Q: The target is the preprotein translocase subunit SecB from unclassified Chitinophaga: MSDRIFNIENVSLDDIKITKASLENRMISNIHVDIKSLEISYGFEGAINTDHKLVKVTFWCNIESSNKEEGESVLNGHYNIDFLYKVQDLENWTYRSEGQTFIQADALVPLANISYSTARGIIYNRCLGTLLDKFILPILPTHELYDFFPGNTP

The starting minibinder is: MRSFLRRLEELARRRGGDDDVVYVFYAGGHFEGAMRHIIASLLRHYAARGLMSEEEARELFREAMRELREAARSREEQRRFLDEFRRFLRSL

Predicted structure:
């Protein structure tokens, strides 16, 4: 039961690491990129270490052109960013399922929100002066995070 | 449940308890791109842990992509695919 409110004062963001940042252009030449035609996918992966009170949130973002040549995208952007959080009361926000330990959505979603907002800025900056100039990650409503992984059950 | 998810669930049950769990907890944007990434990530994790060979992972990936293409035909099929995938993730 999530009668508690996750206390952000118990959290520190200890590291941010860009583990992938690539842009590949296979277009013949001199073709302007229409940002509105891009196919964008993104998401989060998590890892925890309860003994060390660590939560790693990995944000990934893949950007592909809608234009295909021989079934392959001619413009491919790939970005992975790791966010390492230390959570002083992490053990109070975990649960076990099938012999594995998971983190409750009420604790994980705030971390994902911070990670996403930070990733937007990082990726925007990385895209400046490239073919993906002016690309901005869309706004992500918080309820979508909860809908994917409901907060009060695993 | 889709056949590739059934195979992944069976493999997950054999790995035993492990303290460091890597799991996917959100994907958004373009349906096919997002799901392709998640499925590839899971298969890489399973292969890296020795739960399947790289060849088995590639075969299962091809099967999963065929099923993903079928699900991409409509918003209703996409929702069904997502619901089944969420159920699989919760069963881990």
């Amino acid at each position: 039961m999530s009668d508690r409110i996750f206390n952000i004062e118990n959290v520190s963001l200890d590291d941010i690491k860009i583990t992938k940042a690539s842009l590949e252009n296979r277009m013949i030449s001199n073709i302007h990129v229409d940002i509105k035609s891009l196919e964008i996918s993104y998401g989060f992966e998590g890892a925890i270490n309860t003994d060390h009170k660590l939560v790693k949130v990995t944000f990934w973002c893949n950007i592909e052109s809608s234009n295909k040549e021989e079934g392959e995208s001619v413009l491919n952007g790939h970005y992975n960013i790791d966010f390492l959080y230390k959570v002083q009361d992490l053990e109070n926000w975990t649960y076990r399922s099938e012999g594995q330990t998971f983190i409750q959505a009420d604790a994980l979603v705030p971390l994902a929100n911070i990670s996403y907002s930070t990733a937007r800025g990082i990726i925007y900056n990385r895209c400046l002066g490239t073919l993906l100039d002016k690309f901005i990650l869309p706004i992500l409503p918080t309820h979508e995070l909860y809908d994917f992984f409901p907060g009060n059950t695993p | 449940m889709r056949s590739f998810l059934r195979r992944l669930e069976e493999l997950a049950r054999r790995r035993g308890g492990d303290d460091d769990v890597v799991y996917v907890f959100y994907a958004g944007g373009h349906f096919e791109g997002a799901m392709r990434h998640i499925i590839a990530s899971l298969l890489r994790h399973y292969a890296a842990r020795g739960l399947m060979s790289e060849e088995e992972a590639r075969e299962l990936f091809r099967e999963a992509m065929r099923e993903l293409r079928e699900a991409a035909r409509s918003r209703e099929e996409q929702r069904r695919f997502l619901d089944e995938f969420r159920r699989f993730l919760r069963s881990l």

A: All structures and binding outcomes here are computed predictions, not measurements.

Q: The first trial gives the binder proline in place of Val22 and glutamate in place of His37. Is this variant predicted to out-bind the start?

A: Yes, and it becomes the working design. Loop residue 22 only grazed the target, whereas proline rests against target Ala47 and may stiffen the approach to the binder's first strand. Helical Glu37 stays against target Trp60 but lacks histidine's hydrogen bond to target Asn62. Neither mutation can be credited alone.

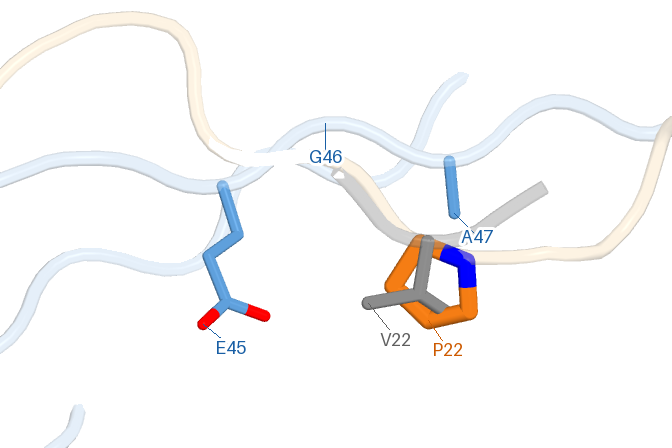
Proline in place of Val22 near target Glu45, Gly46 and Ala47, with the old side chain gray, the new orange and target residues blue. Each close-up shows one of several predicted models, with close polar atoms joined by dashes; the text goes by what most predictions agree on, which may be fewer bonds.

Q: Choose a label for proline in place of Arg15 with methionine in place of Tyr26: beneficial, detrimental or neutral.

A: Strongly detrimental, by prediction, with no reliable binding arrangement. Loop residue Arg15 hydrogen-bonded to target Gln100. Strand residue Tyr26 lay among target Tyr42, Phe44, Leu140, Leu145 and Phe148 and hydrogen-bonded to target Glu144. Neither replacement can reproduce those side-chain bonds.

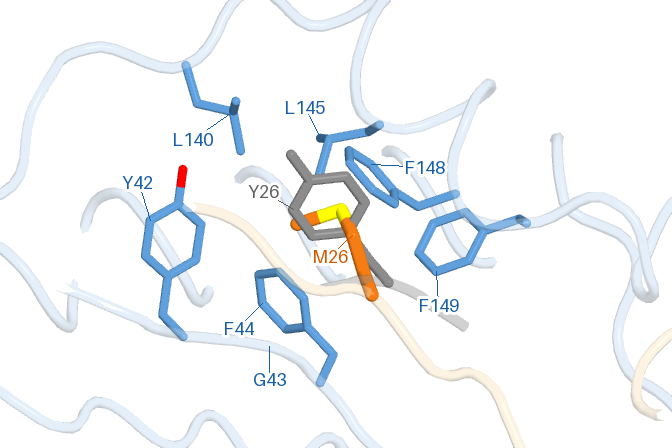
Methionine in place of Tyr26, with target Tyr42, Phe44, Leu145 and Phe148.

Q: What is the expected outcome of methionine in place of Val24, tryptophan in place of Phe25 and phenylalanine in place of Leu92?

A: Probably much weaker binding, and the placement is uncertain. Val24 touched target Glu45, terminal Leu92 touched target Pro150, and Phe25 nestled against target Phe44, Leu108, Ala112 and Phe149. Larger side chains may crowd these sites.

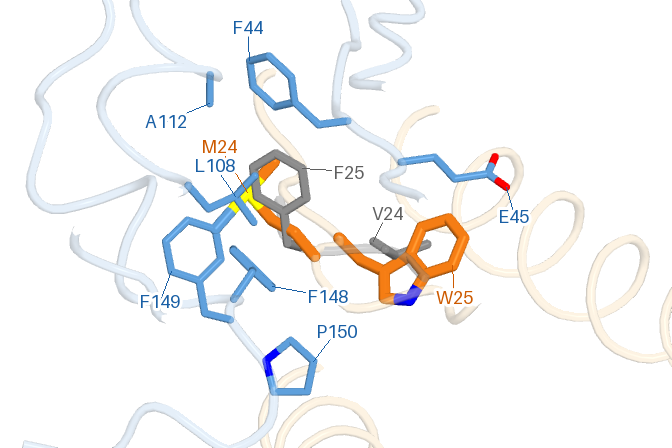
Tryptophan in place of Phe25 and methionine in place of Val24, near target Phe44, Leu108 and Phe149.

Q: Can phenylalanine in place of Val24 with arginine in place of Ser41 out-bind the working design?

A: Yes, in the prediction, and both carry forward. The binder shifts. Phe24 reaches a hydrophobic pocket of target Ile48, Val55, Val57, Leu108 and Phe149, leaving binder Phe25 against target Glu45. Binder Pro22 and Phe24 pair backbones with target Ile48 and Gly46. Helical Arg41 replaces serine's hydrogen bond to target Glu45 with a salt bridge, also lying against target Trp60 and hydrogen-bonding to target Asn80. Both changes plausibly help.

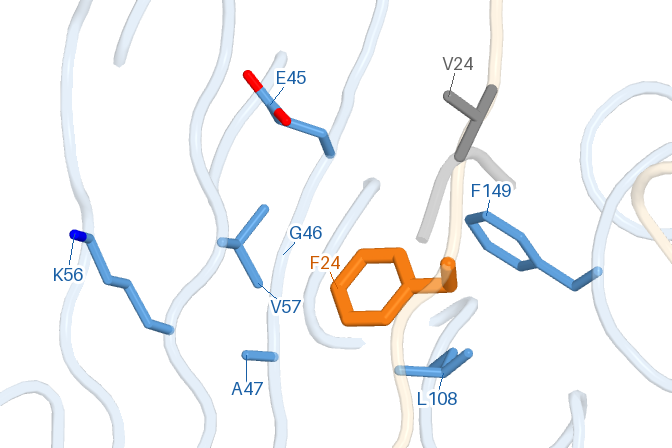
Phenylalanine in place of Val24, with target Gly46, Val57, Leu108 and Phe149.

Q: Which label fits phenylalanine in place of Tyr23, glycine in place of Phe25 and glutamate in place of Arg75?

A: Strongly detrimental, as modelled. Tyr23 touched target Ala47, but Phe23 enters the pocket Phe24 held. Gly25 trades contact with target Glu45 for a backbone bond to target Phe44, suggesting the strand slips by a residue. Binder Pro22 loses target Ile48. Helical position 75 makes no lasting contact either way.

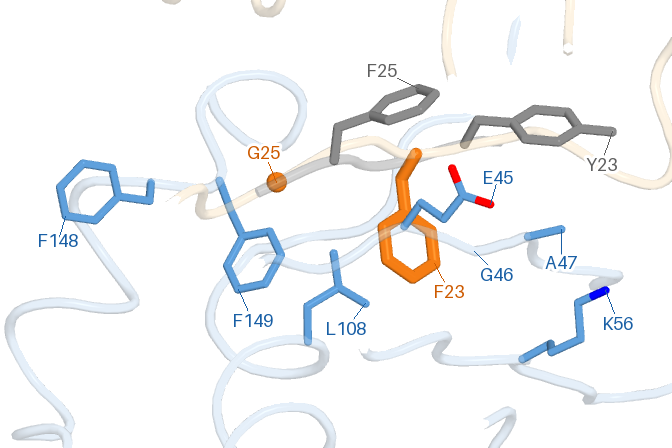
Phenylalanine in place of Tyr23 and glycine in place of Phe25, near target Glu45, Leu108 and Phe149.

Q: What should we expect from lysine in place of Phe24 and alanine in place of Gly28?

A: Probably far weaker binding, with no dependable complex. Lysine would bring a charge into Phe24's hydrophobic pocket, a likely penalty. Alanine adds a methyl where Gly28 pairs backbones with target Tyr42, and may contribute too.

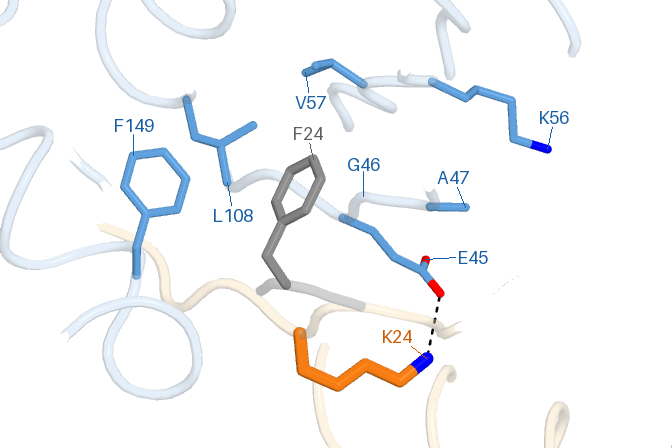
Lysine in place of Phe24, with target Val57, Leu108 and Phe149.

Q: Can methionine in place of Phe25 with alanine in place of Glu37 beat the working design?

A: No, it is predicted to fall far short. Met25 still touches target Glu45 and Ala37 still touches target Trp60, but the hydrogen bond Glu37 makes to target Asn62 in the working design disappears. Binder Pro22 also loses its backbone bond to target Ile48, suggesting a loosened strand.

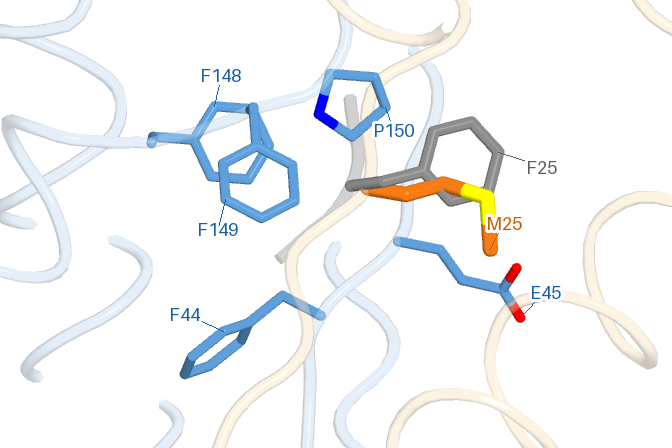
Methionine in place of Phe25, near target Phe44 and Glu45.

Q: How would you label methionine in place of Pro22, tryptophan in place of Phe24 and threonine in place of Leu92?

A: Detrimental, by prediction. Met22 adds contact with target Phe102 and Ile103, and Trp24 still reaches target Leu108 and Phe149, but their backbone bonds to target Ile48 and Gly46 disappear. The extra bulk may disturb strand pairing. Position 92 remains peripheral.

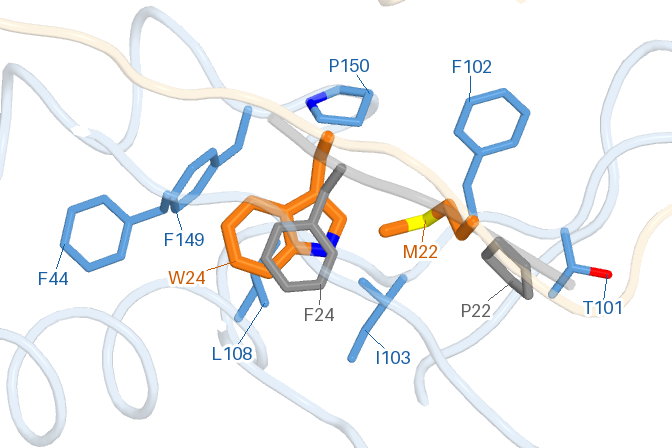
Tryptophan in place of Phe24 and methionine in place of Pro22, near target Phe102, Ile103, Leu108 and Phe149.

Q: What is expected of threonine in place of Phe25, glutamate in place of Gly33 and tyrosine in place of Leu92?

A: Probably greatly diminished binding. Thr25 leaves target Glu45 and hydrogen-bonds to target Phe44's backbone, while binder Pro22 and Phe24 lose their backbone pairing. Where helical Gly33 skimmed target Ser41, glutamate approaches target Glu39 and Glu64, which probably repel it. Tyr92 stays peripheral.

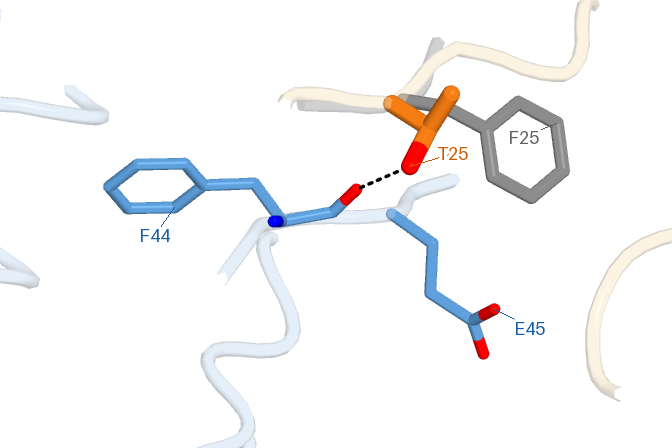
Threonine in place of Phe25, with target Phe44 and Glu45.

Q: Can valine in place of Arg41 with glutamate in place of Arg90 out-bind the working design?

A: No, predicted binding is far worse and the placement unclear. Valine cannot form Arg41's salt bridge with target Glu45. Arg90, in the binder's last helix, hydrogen-bonded to the backbone of target Tyr146 and Phe149. Glutamate cannot donate those bonds and would put negative charge near target Asp147.

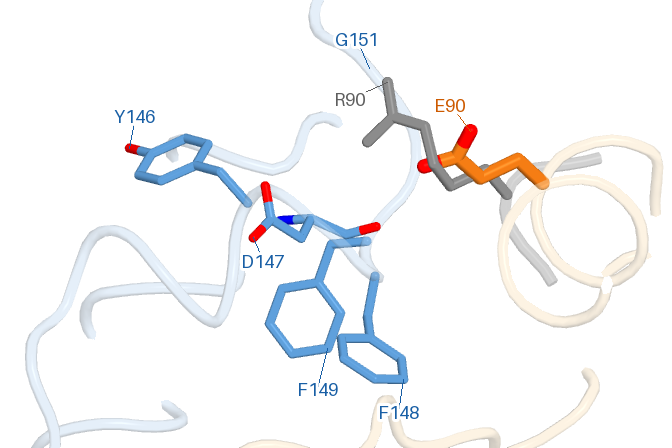
Glutamate in place of Arg90, laid onto the earlier pose, near target Tyr146, Asp147 and Phe149.

Q: Which label suits tryptophan in place of Phe25 with histidine in place of Arg36?

A: Strongly detrimental, as computed. Trp25 keeps contact with target Glu45, and helical position 36 gives up only a marginal contact with target Glu64. Those local changes explain little, though binder Pro22 also loses target Ile48 and Thr101.

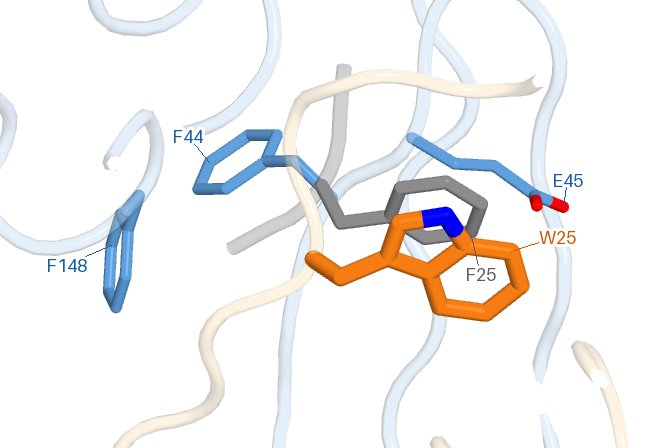
Tryptophan in place of Phe25, near target Phe44, Glu45 and Phe148.

Q: What is the expected outcome of tryptophan in place of Tyr23 and lysine in place of His30?

A: Probably much poorer binding. Loop residue Lys30 preserves histidine's contact with target Glu39 and backbone bond to target Ile40. Trp23 leaves target Ala47 for target Phe102, Ile103 and Leu108, while binder Pro22 loses its hold. The larger ring may pull the strand out of position.

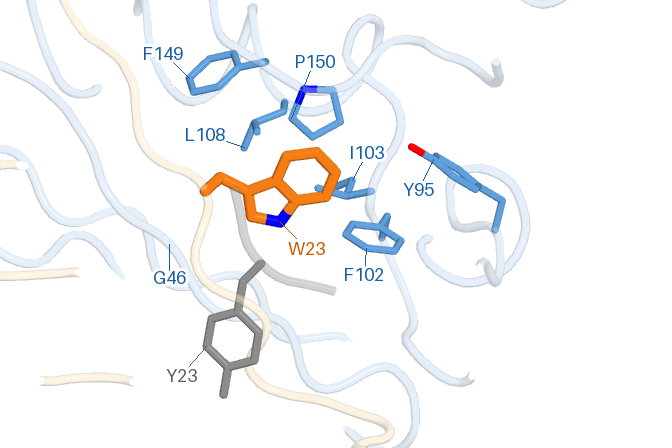
Tryptophan in place of Tyr23, with the old binder laid onto the new pose, near target Phe102, Ile103 and Leu108.

Q: Can isoleucine in place of Phe25, leucine in place of Gly29 and isoleucine in place of Arg90 do better?

A: No, the prediction is far worse and yields no trustworthy arrangement. Phe25's ring against target Glu45 is gone, as are Arg90's hydrogen bonds. Leucine may also crowd the loop where Gly29 skimmed target Ile40 to Tyr42. The effects cannot be separated.

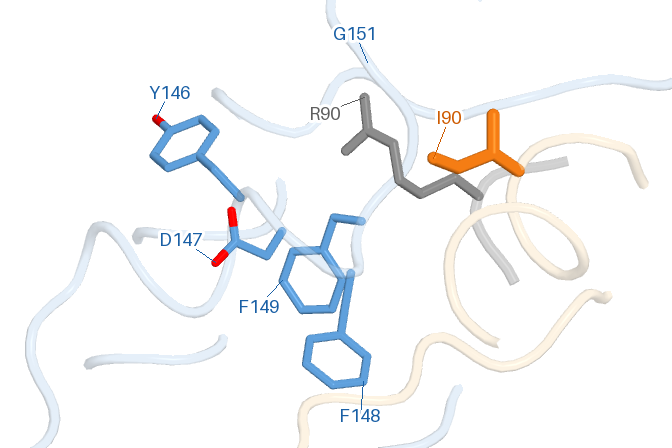
Isoleucine in place of Arg90, laid onto the earlier pose, near target Tyr146, Asp147 and Phe149.

Q: Choose a label for valine in place of Pro22 with methionine in place of Tyr26.

A: Strongly detrimental, by prediction. Val22 retains proline's contacts. Met26 keeps the backbone bond to target Phe44 but loses target Tyr42, Leu140 and Phe149 and the hydrogen bond to target Glu144. This suggests that tyrosine's broad ring and hydroxyl matter.

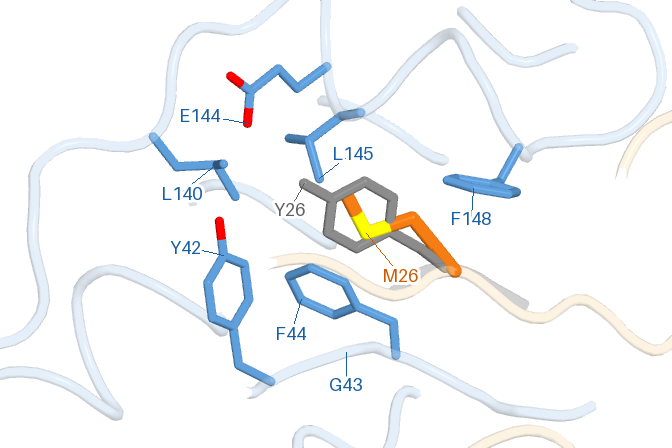
Methionine in place of Tyr26, with target Tyr42, Phe44, Leu140 and Glu144.

Q: What should serine in place of Pro22 with valine in place of Glu37 do?

A: Probably weaken binding greatly. Ser22 hydrogen-bonds to target Gly46's backbone instead of holding target Ile48 and Thr101, and binder Phe24 loses part of its pocket. Val37 touches target Trp60 but cannot bond to target Asn62. Either loss could matter.

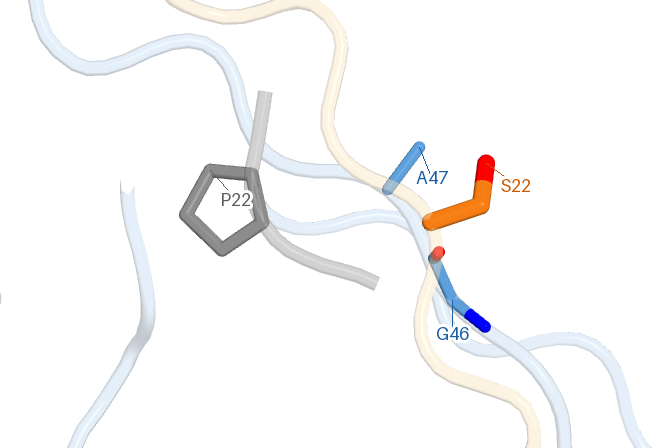
Serine in place of Pro22, with the old binder laid onto the new pose, near target Gly46 and Ala47.

Q: Can threonine in place of Val21, serine in place of Gly33 and glutamate in place of Arg80 out-bind the working design?

A: Yes, they are predicted to, and all carry forward. Ser33 turns a glancing contact into a hydrogen bond with target Ser41. Loop position 21 still only brushes the target, and helical position 80 has no persistent contact. The binder's tail also gains backbone bonds to target Gln100. Serine is a plausible contributor, though not tested alone.

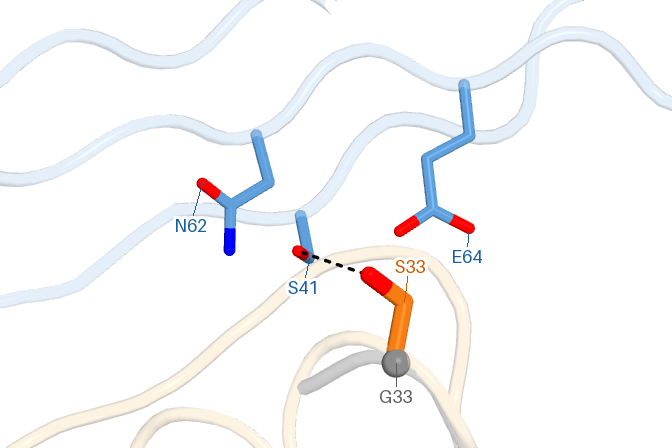
Serine in place of Gly33, with target Ser41, Asn62 and Glu64.

Q: Which label fits glycine in place of Phe25 with leucine in place of Tyr26?

A: Detrimental, as modelled. The binder shifts, and Gly25 leaves target Glu45 to take over the backbone bond with target Phe44. Leu26 abandons most of tyrosine's site, including target Glu144, and sits against target Phe148 and Pro150. Losing both rings seems to let the strand slide.

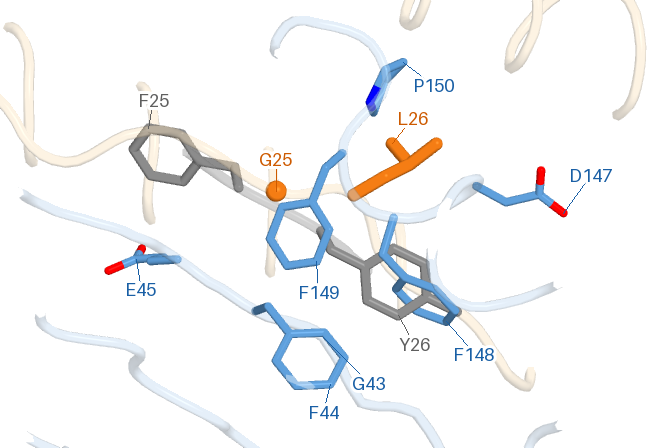
Leucine in place of Tyr26 and glycine in place of Phe25, near target Phe44, Phe148 and Pro150.

Q: What is expected of phenylalanine in place of Tyr23 with alanine in place of Gly28?

A: Probably far weaker binding. Phe23 loses contact with target Ala47, and binder Asp20 loosens its hold on target Thr101. Ala28 keeps the backbone bond to target Tyr42 and adds contact with it. These modest changes do not explain so large a drop.

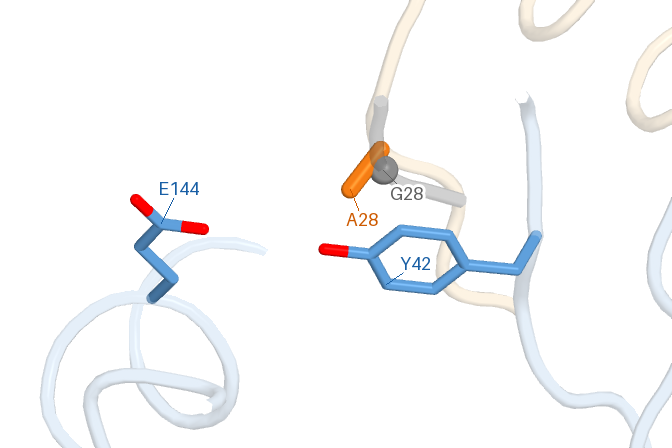
Alanine in place of Gly28, with target Tyr42 and Glu144.

Q: Which design is best overall?

A: The one that adds Thr21, Ser33 and Glu80 to Pro22, Phe24, Glu37 and Arg41. It is predicted to bind far better than the start, with a confidently modelled interface: MRSFLRRLEELARRRGGDDDTPYFFYAGGHFESAMREIIARLLRHYAARGLMSEEEARELFREAMRELREAARSREEQREFLDEFRRFLRSL

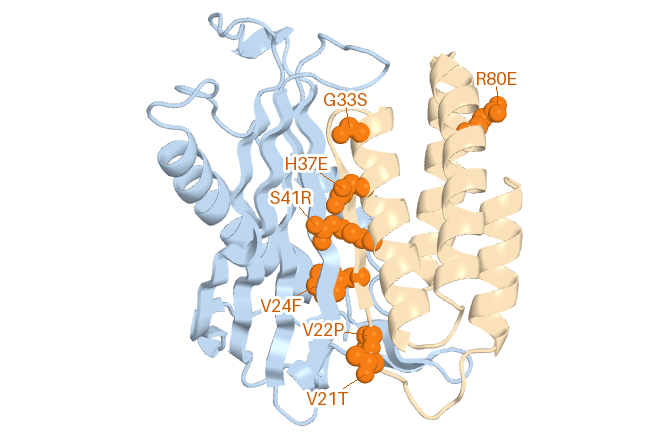
The final complex, with the target pale blue, the binder pale orange and side chains that differ from the start as orange spheres.

Q: What does this target want from a binder?

A: The predictions favor an extended segment whose backbone pairs with the target strand from Ile40 to Ile48, through binder positions 30, 28, 26, 24 and 22. They favor proline at 22, phenylalanine at 24 beside target Leu108 and Phe149, and tyrosine at 26, combining hydrophobic contact with a hydrogen bond to target Glu144.

Around that strand, they favor polar partners: binder Ser33 for target Ser41, binder Glu37 for target Asn62, binder Arg41 for target Glu45, and binder Asp20 for target Arg96. In the binder's last helix, Leu82 and Leu89 cover target Phe148, Arg86 pairs with target Asp147, and Arg90 bonds to the nearby backbone.

They disfavor charge or extra bulk at binder position 24, acids at 33 or 90, and replacing Tyr23, Phe25, Tyr26 or Gly28. These mutations all came in combinations, so each preference is an inference. Across the trials, new contacts seldom make up for disturbed strand pairing.